# Fitting an antibody to an acidic face of an ArsR/SmtB transcription factor

This site on an ArsR/SmtB family transcription factor from Bacillaceae poses a problem of charge. Glutamates crowd its helices and an adjoining loop, mixed with basic residues and a few nonpolar side chains. A binder must compensate the carboxylates it covers without pressing like charges together.

Target: MNTNSVLSNTLKTLQDPIRIKIIEILHSEFERREFISTKEEAINGFCPMDIAKILNEENYGVSNTKLSYHLKELRENQFIHLAKDGKRHFYVLKREGFDVLSNWMKQIYSG

Starting antibody Fv: VH: QVQLVESGGGVVQPGRSLRLSCAASGFTVRNYKMHWVRQAPGKGLEWVALIYKMIKVKYYSDSVKGRFTISRDNSKNTLYLQLKSLRPDDTAVYYCVGTRRVSRDDYYVHWGQGTLVTVSS VL: DIQMTQSPSSLSASIGDRVTITCRASRHISKFLNWYQHKPGRAPKLLIYEASRLQAGVPSRFSGSGSGTDFTFTISSLQPEDFATYYCQQIGRTSSAFGGGTKVDIK

Folding the sequences together gives this model.
């Protein structure tokens, strides 16, 4: 897969307002995924139910089926991963999806 | 330099309303999880409310739920607390607090100096 | 809401003493607990976050330990500027709670 194809998929993933909001929800507690690295830290993690509740409070009107699709798209494009801690399932941000965009922007700005 | 300045406190009668403001300088409120914390005379610290930095989600302590509303205006770099149906036991110094976790090792916490609310007949 | 039980409510100590303060949470909070120092007329000052991590600029005589429900805060050798009230604070996603405070007075 060439660099333009990966960047294009990254941009397609980020153009959806619901997926942007999901990223913002996951970022709101911790700016990096490193905060949820153990079973004990999962107590403050976000499960699909938490994400759905917040989306509905912000009037996005997302069905469970539509939410599952958005989470799948974010996961497949390296923006989130599902962490398991015994019975608890929660989502955390992944750096890899964001690095595609940030590295491209650095090349453009030559900064 | 980082500064949080609360205002809007004063003496009010029970059942009345007040609006507290917290003006931030030296940092951007948008990037912080914002809180109100209060301390009644002779008592300890009590968390009151929080608002998340990038989402509109808000949470309140049971003691103020339904009566107080936290909000922010990012264009004015200001946090607000609307206090309705005030009771004598709401008398306290109210602190504005901003928290931000940049990494596991970089945690920022900023407190204001507080503003006094006195609720008495 | 989580209840934080802090003890003792007050203590008297001399300069150089080792001071120990405890907090117990009503349910498991992992390591999401802060310790604050509060002096009259001043804003509270964060000393310890995540139960054991020392905030930048805070002297190494301050320390914290614990996870789950039982937490300990220690001043290894009390200094004149350490006479204050100390609070633990539970940090959660949807709420927060402070302990009742511990006033540290000169003996």
């Amino acid at each position: 897969m060439n660099t333009n194809s990966v960047l294009s998929n990254t941009l397609k993933t980020l153009q959806d307002p619901i997926r942007i909001k999901i990223i913002e929800i996951l970022h709101s507690e911790f700016e990096r995924r490193e905060f949820i690295s153990t079973k004990e830290e999962a107590i403050n993690g976000f499960c699909p139910m938490d994400i759905a509740k917040i989306l509905n409070e912000e009037n996005y009107g997302v069905s469970n089926t539509k939410l599952s699709y958005h989470l799948k798209e974010l996961r497949e494009n390296q923006f989130i991963h599902l962490a398991k801690d015994g019975k608890r399932h929660f989502y955390v941000l992944k750096r890899e999806g964001f690095d595609v965009l940030s590295n491209w922007m650095k090349q453009i700005y030559s900064g | 330099q980082v500064q949080l300045v609360e205002s809007g406190g004063g003496v009010v009668q029970p059942g009345r309303s007040l609006r507290l403001s917290c003006a931030a300088s030296g940092f951007t409120v948008r990037n912080y999880k914002m809180h109100w914390v209060r301390q009644a005379p002779g008592k300890g610290l009590e968390w009151v409310a929080l608002i998340y930095k990038m989402i509109k989600v808000k949470y309140y302590s049971d003691s103020v739920k339904g009566r107080f509303t936290i909000s922010r205006d990012n264009s004015k770099n200001t946090l607000y607390l609307q206090l309705k149906s005030l009771r004598p036991d709401d008398t306290a110094v109210y602190y504005c607090v901003g928290t931000r976790r940049v990494s596991r090792d970089d945690y920022y916490v900023h407190w204001g100096q507080g503003t006094l609310v006195t609720v008495s007949s | 809401d989580i209840q934080m039980t802090q003890s003792p409510s007050s203590l008297s100590a001399s300069i150089g003493d080792r001071v120990t303060i405890t907090c117990r949470a009503s349910r498991h909070i992992s390591k999401f607990l802060n310790w604050y120092q509060h002096k009259p007329g001043r804003a509270p000052k964060l000393l310890i976050y995540e139960a054991s991590r020392l905030q930048a600029g805070v002297p190494s005589r301050f320390s914290g330990s614990g996870s789950g429900t039982d937490f300990t805060f220690t001043i290894s050798s009390l200094q004149p500027e350490d006479f204050a009230t100390y609070y633990c604070q539970q940090i959660g996603r949807t709420s927060s709670a402070f302990g009742g405070g511990t006033k540290v007075d000169i003996k």

All structures and binding changes here come from a computational model, with nothing measured. Antibody residues are marked HC (heavy chain) or LC (light chain) and numbered sequentially along each chain; unmarked residues belong to the target. Each variant is compared with the parent sequence, the best design so far.

## HC Lys53→Ser/Ile55→Pro/Arg101→Lys

HC Lys53 forms a salt bridge with Glu31, HC Ile55 nestles among Glu24, Ile25, Ser28 and Ile54, and HC Arg101 lies against Phe30. Predicted binding is weaker. The model cannot place the variant reliably; lost charge pairing or a proline-distorted loop could be responsible.

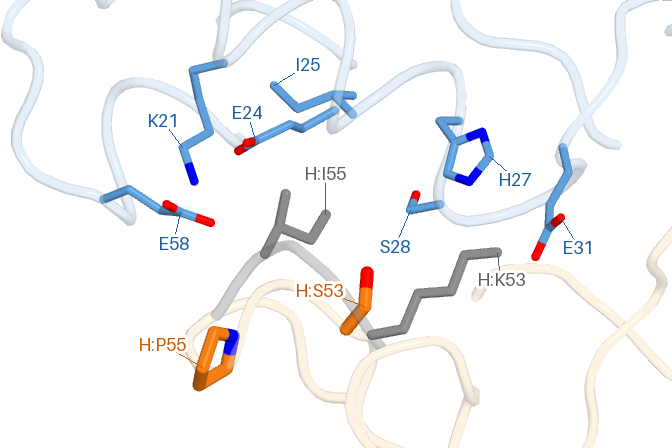
HC Ile55→Pro/Lys53→Ser laid onto the parent pose near Ile25, Ser28 and Glu31, with old side chains gray, new ones orange and target residues blue. The close-ups each come from a single predicted structure, whose polar contacts are dashed; the discussion ignores those that don't recur across predictions.

## HC Asn31→Ser/Ser103→Thr and LC Gly92→Arg

HC Asn31 grazes Glu31, LC Gly92 grazes Glu29 and Asn44, and HC Ser103 has no stable partner. Computed binding holds about level, so the parent stays. LC Arg92 hydrogen-bonds to the Glu40 backbone, but the pose shifts and HC Lys33 loses its Glu29 salt bridge, perhaps cancelling the gain.

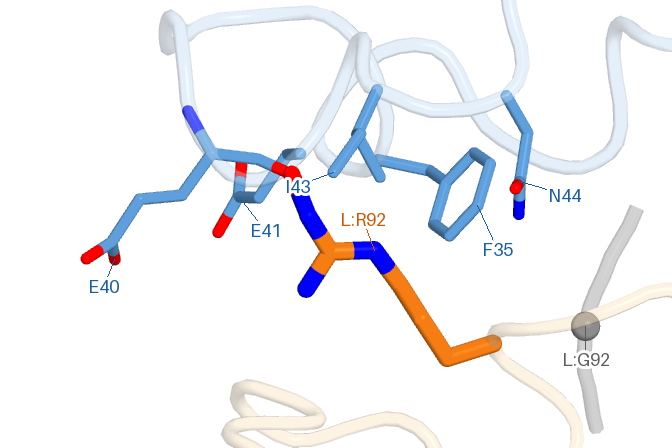
LC Gly92→Arg near Glu40 and Asn44, with the old binder laid onto the new pose.

## HC Tyr52→Leu/Lys56→Ser and LC Phe32→Tyr

HC Tyr52 covers Ser28 and hydrogen-bonds to Glu29, HC Lys56 contacts Glu58, and LC Phe32 rests on Glu41, Ile43 and Asn44. Predicted binding is essentially unchanged. Both HC positions loosen their hold, possibly offset by a hydrogen bond from LC Tyr32 to the Glu40 backbone.

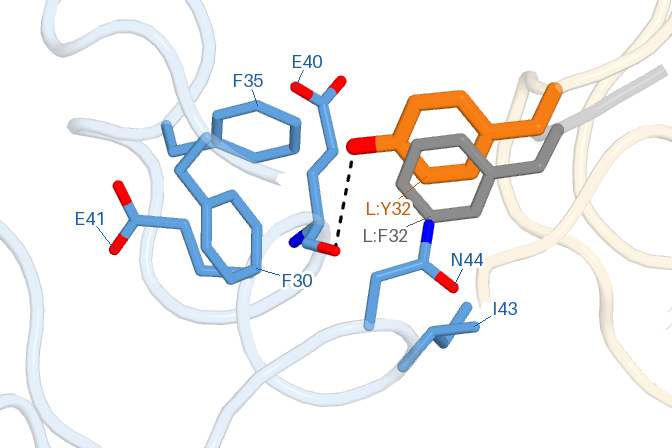
LC Phe32→Tyr beside Glu40, Glu41, Ile43 and Asn44.

## HC Ile55→Thr/Arg104→Lys and LC Ser30→Ala

HC Ile55 sits against Ile25 and Ile54, HC Arg104 pairs with Glu41, and LC Ser30 hydrogen-bonds to the Glu40 backbone. Computed binding goes down, and no dependable pose emerges. Threonine may be too small and polar for the isoleucine patch, though the other swaps could contribute.

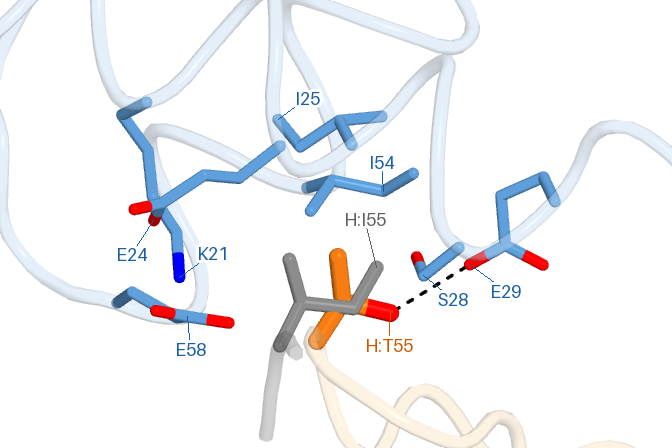
HC Ile55→Thr near Ile25, Ser28 and Ile54.

## HC Tyr52→Leu/Met54→Phe/Lys56→Asn

HC Tyr52 contacts Ser28 and Glu29, HC Met54 lies on Glu24 and His27, and HC Lys56 meets Glu58. These swaps are predicted to strengthen binding greatly, and the variant becomes the parent sequence.

HC Phe54 keeps the methionine's partners, HC Leu52 retains Ser28, and HC Asn56 only brushes Glu58. Elsewhere, LC Arg93 gains Glu29 and the Asn44 backbone. A rigid ring may fit the helix better than flexible methionine, but the contacts do not explain so large a gain.

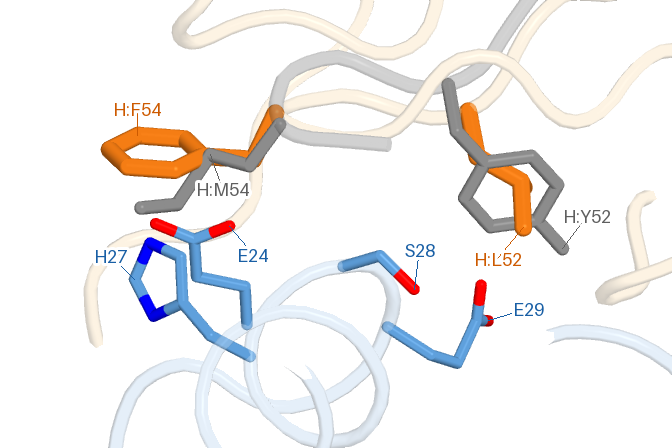
HC Met54→Phe/Tyr52→Leu along Glu24, His27, Ser28 and Glu29.

## HC Arg30→Tyr/Val57→Arg/Arg101→Gly

HC Arg30 skims Glu24, HC Val57 rests on Ile54, and HC Arg101 makes only glancing contact with Glu31 and Phe35. Computed binding goes up, and all three swaps join the parent sequence.

In a shifted pose, HC Tyr30 hydrogen-bonds to Lys21 and Glu24. HC Arg57 keeps Ile54 and adds a salt bridge to Glu57, despite nearby Lys53. HC Gly101 bonds backbone to backbone with Glu31, plausibly because losing the side chain lets the loops approach. Any of the three may drive the gain.

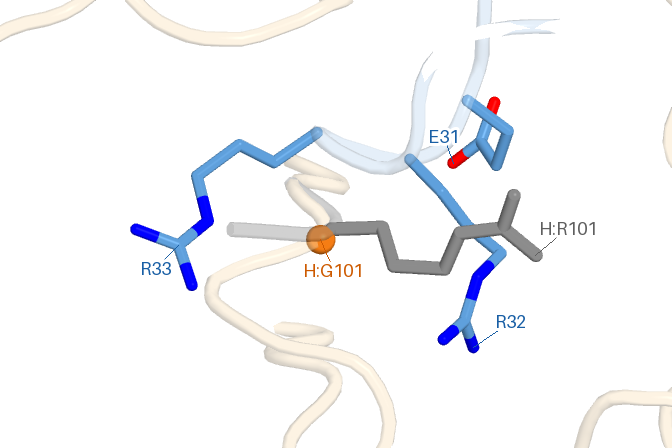
HC Arg101→Gly beside Glu31, Arg32 and Arg33, with the old binder laid onto the new pose.

## HC Phe54→Leu/Tyr59→Asp/Arg104→Lys

HC Phe54 contacts Lys21 and Glu24, HC Tyr59 brushes Glu29, and HC Arg104 now holds Arg32 and Glu34. Predicted binding is much weaker. HC Leu54 keeps those partners, but HC Lys104 lacks the Glu34 salt bridge and HC Tyr30 loses both hydrogen bonds. Adding aspartate near an acidic surface may also cost.

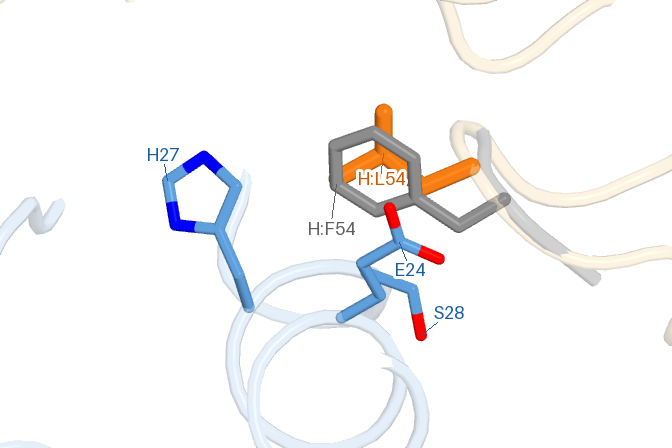
HC Phe54→Leu near Glu24, His27 and Ser28.

## HC Lys53→Gly/Gly101→Arg and LC Arg93→Gln

HC Lys53 hydrogen-bonds to His27 and the Phe30 backbone, HC Gly101 to Glu31, and LC Arg93 links Glu29 with Asn44. Computed binding drops sharply. The pose moves and those bonds vanish, with LC Gln93 merely resting on Glu29. Several polar anchors are probably lost together.

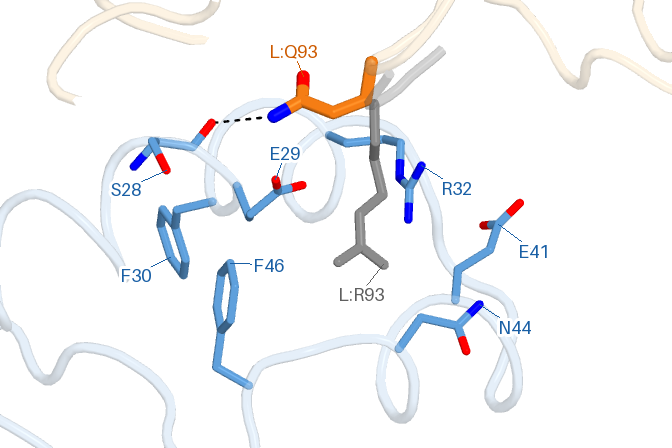
LC Arg93→Gln near Glu29, Phe30 and Asn44.

## HC Tyr30→Lys/Lys33→Ser/Arg57→Val

HC Tyr30 bridges Lys21 and Glu24, HC Lys33 pairs with Glu31, and HC Arg57 with Glu57. The swaps are predicted to weaken binding greatly. HC Lys30 finds no lasting partner, HC Ser33 hardly reaches Glu31, and HC Val57 keeps only Ile54, likely leaving carboxylates poorly compensated.

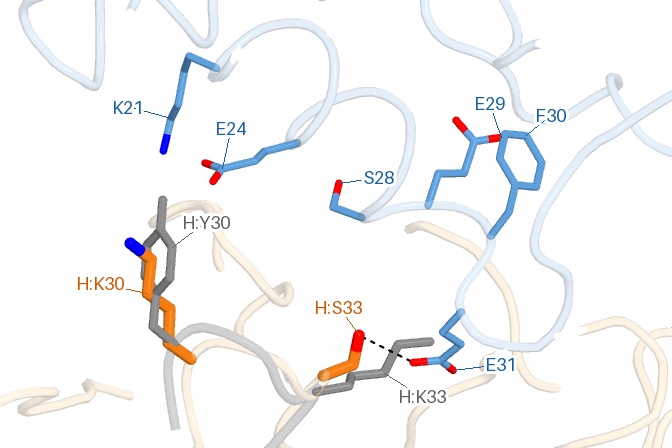
HC Lys33→Ser/Tyr30→Lys near Lys21, Glu24, Glu29 and Glu31.

## HC Tyr107→Phe and LC Glu50→Ile/Arg93→Lys

HC Tyr107 hydrogen-bonds to Glu31, while LC Glu50 and LC Arg93 form salt bridges with Arg32 and Glu29. Computed binding falls. HC Phe107 and LC Lys93 still touch the target, but all three polar links are gone, suggesting that packing alone cannot replace them.

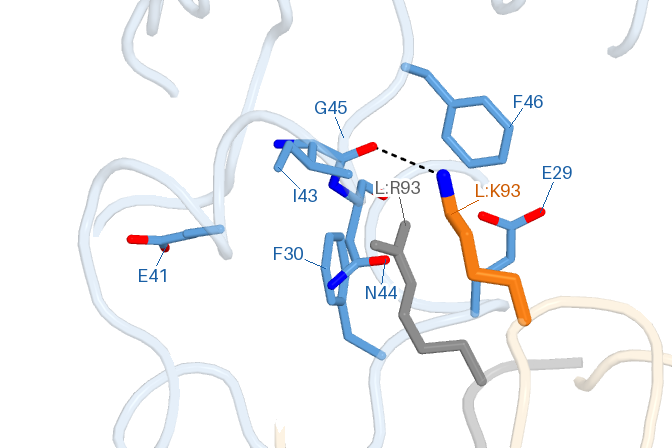
LC Arg93→Lys near Glu29, Phe30 and Asn44.

## HC Lys53→Phe/Asn56→Lys and LC Ile91→Leu

HC Lys53 bonds to His27 and Phe30, HC Asn56 reaches Glu58 through its backbone, and LC Ile91 leans on Glu31. Predicted binding is far weaker. HC Lys56 adds packing on Glu58, but LC Leu91 withdraws from Glu31. HC Phe53 covers His27 and Ser28 with no side-chain donor, a plausible cost.

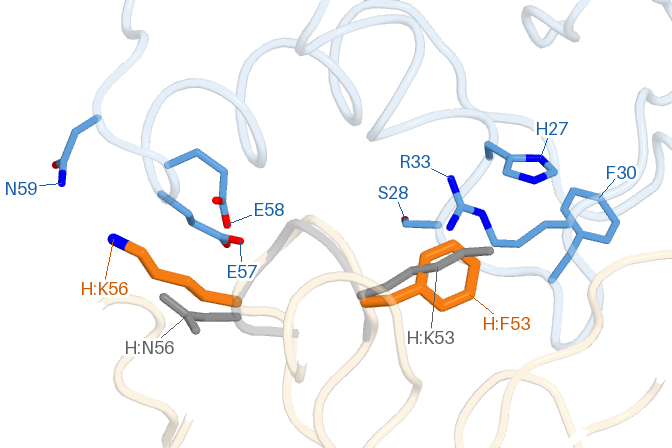
HC Lys53→Phe/Asn56→Lys near His27, Ser28, Phe30 and Glu58.

## HC Thr99→Val/Tyr107→His and LC Phe32→Asn

HC Thr99 and HC Tyr107 hydrogen-bond to Glu31, and LC Phe32 touches Glu41. Computed binding scarcely moves, and the parent is retained. HC Val99 packs against Glu31, while the other two disengage. A new backbone bond between HC Gly101 and Arg33 may compensate.

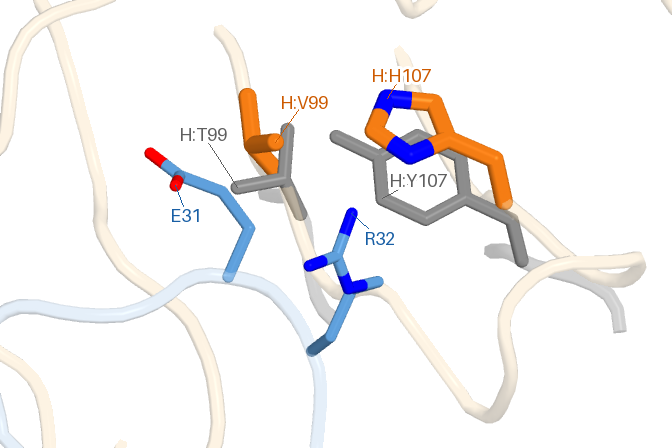
HC Tyr107→His/Thr99→Val beside Glu31 and Arg32.

## HC Phe54→Leu/Val102→Ala and LC Arg93→Trp

HC Phe54 lies on Glu24, HC Val102 bonds through its backbone to Arg33, and LC Arg93 pairs with Glu29. Computed binding goes down steeply. LC Trp93 spreads over Glu29, Asn44 and Gly45 but cannot form a salt bridge. HC Ala102 loosens, and HC Tyr30 again loses its bonds alongside HC Leu54, hinting that the phenylalanine supports it.

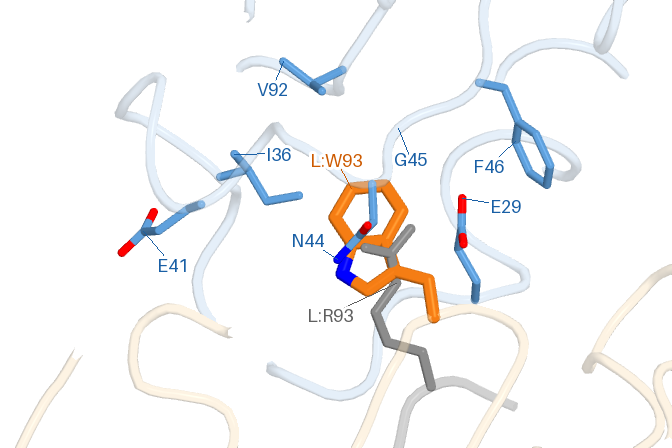
LC Arg93→Trp near Glu29, Asn44 and Gly45.

## HC Arg57→Val/Thr99→Glu and LC Phe32→Tyr

HC Arg57 pairs with Glu57, HC Thr99 bonds to Glu31, and LC Phe32 meets Glu41. Binding is predicted to weaken markedly. HC Val57 forfeits the salt bridge, LC Tyr32 moves to Arg32, and HC Glu99 hardly contacts Glu31, which probably repels it.

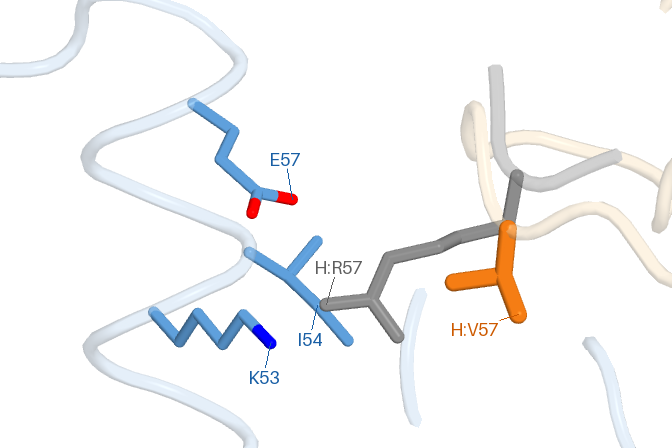
HC Arg57→Val near the target's Lys53, Ile54 and Glu57.

## HC Lys33→Asp/Arg57→Val and LC Ile91→Leu

HC Lys33 holds Glu29 and Glu31, HC Arg57 holds Glu57, and LC Ile91 abuts Glu31. Predicted binding is much weaker, with no trustworthy pose. Reversing a charge beside two glutamates is a likely cause, although the other swaps also appear in weakened variants.

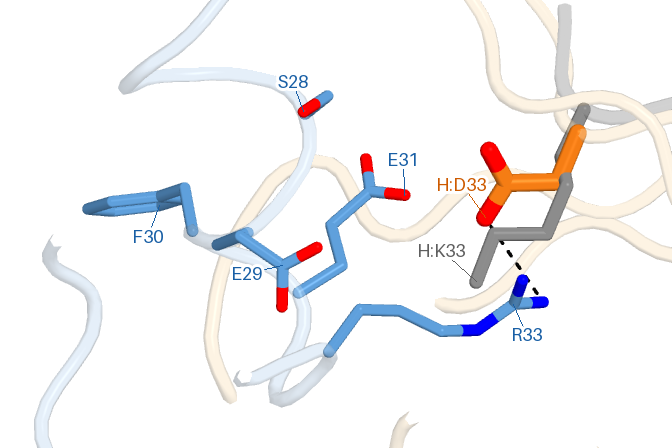
HC Lys33→Asp near Glu29 and Glu31.

## HC Gly101→Ile/Arg104→Phe/Tyr107→Phe

HC Gly101 and HC Tyr107 hydrogen-bond to Glu31, and HC Arg104 pairs with Glu34. Computed binding declines. HC Ile101 lies across Glu31, Arg32 and Arg33, HC Phe104 meets Arg95, and HC Phe107 detaches. Nonpolar contact seems a poor substitute for bonding on this charged loop.

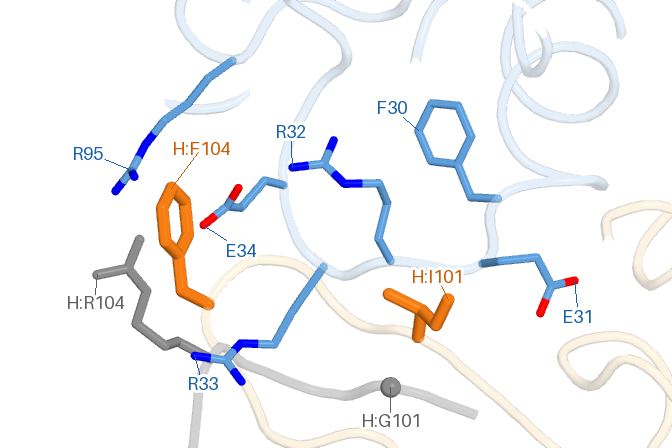
HC Gly101→Ile/Arg104→Phe near Glu31, Arg32, Glu34 and Arg95.

## HC Lys53→Phe/Phe54→Tyr/Tyr107→His

HC Lys53 bonds to His27 and Phe30, HC Phe54 covers Glu24, and HC Tyr107 bonds to Glu31. The swaps are predicted to weaken binding severely, and the pose is uncertain. HC His107 was tolerated in another combination, so suspicion falls more on the adjacent aromatic swaps.

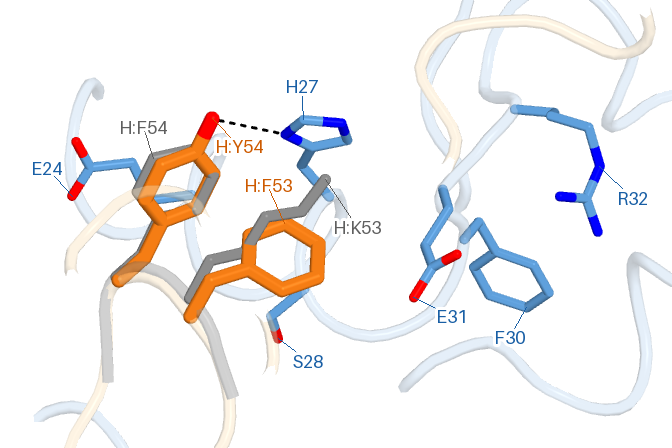
HC Phe54→Tyr/Lys53→Phe near Glu24, His27 and Phe30.

## HC Tyr30→Lys/Leu52→Tyr/Asn56→Lys

HC Tyr30 bonds to Lys21 and Glu24, HC Leu52 rests on Ser28 and Glu29, and HC Asn56 meets Glu58. Computed binding goes far down. HC Tyr52 regains its Glu29 hydrogen bond and HC Lys56 packs on Glu58, but HC Lys30 disengages and HC Lys33 loses its Glu29 and Glu31 bonds. Those losses apparently dominate.

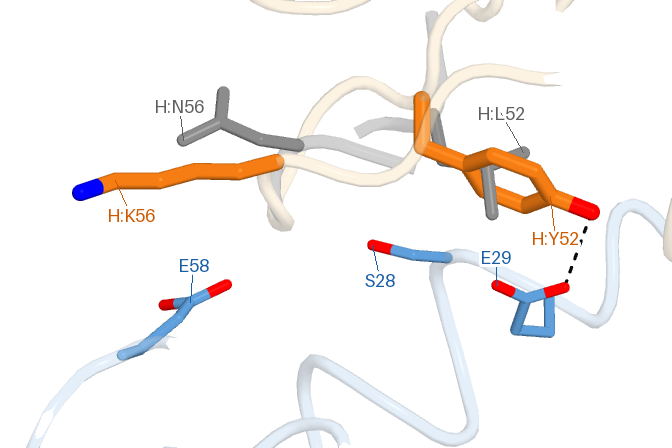
HC Leu52→Tyr/Asn56→Lys near Ser28, Glu29 and Glu58.

## HC Arg30→Tyr/Tyr52→Leu/Met54→Phe/Lys56→Asn/Val57→Arg/Arg101→Gly

These six swaps make the best design overall. Its predicted binding is far stronger than the starting antibody's, and its modelled interface is moderately confident.

Final Fv: VH: QVQLVESGGGVVQPGRSLRLSCAASGFTVYNYKMHWVRQAPGKGLEWVALILKFINRKYYSDSVKGRFTISRDNSKNTLYLQLKSLRPDDTAVYYCVGTRGVSRDDYYVHWGQGTLVTVSS VL: DIQMTQSPSSLSASIGDRVTITCRASRHISKFLNWYQHKPGRAPKLLIYEASRLQAGVPSRFSGSGSGTDFTFTISSLQPEDFATYYCQQIGRTSSAFGGGTKVDIK

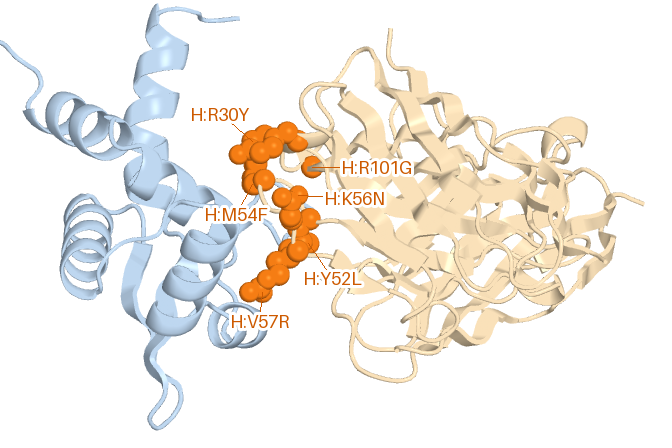
The final complex, with the target pale blue, the binder pale orange and changed side chains as orange spheres.

## What this target wants

Because swaps always come in groups, preferences at single positions remain inferences. Along the helices, the predictions favor tyrosine at HC 30 for Lys21 and Glu24, and nonpolar packing from HC Leu52, HC Phe54 and HC Ile55. HC Asn56 accompanies them, and HC Arg57 both covers Ile54 and reaches Glu57.

At the target's loop, they favor well-placed charges: HC Lys33 for Glu31, HC Arg104 for Glu34, LC Arg93 for Glu29 and LC Glu50 for Arg32. HC Lys53 supplies hydrogen bonds, and glycine at HC 101 appears to permit close backbone pairing. HC 99, HC 107 and LC 32 tolerate some change.

The predictions disfavor acidic side chains facing Glu31, bulk at HC 101, and nonpolar replacements for charged anchors. Positive charge alone is not enough: variants with lysine at HC 30, HC 104 or LC 93 all have weaker computed binding, suggesting that reach and bonding geometry matter too.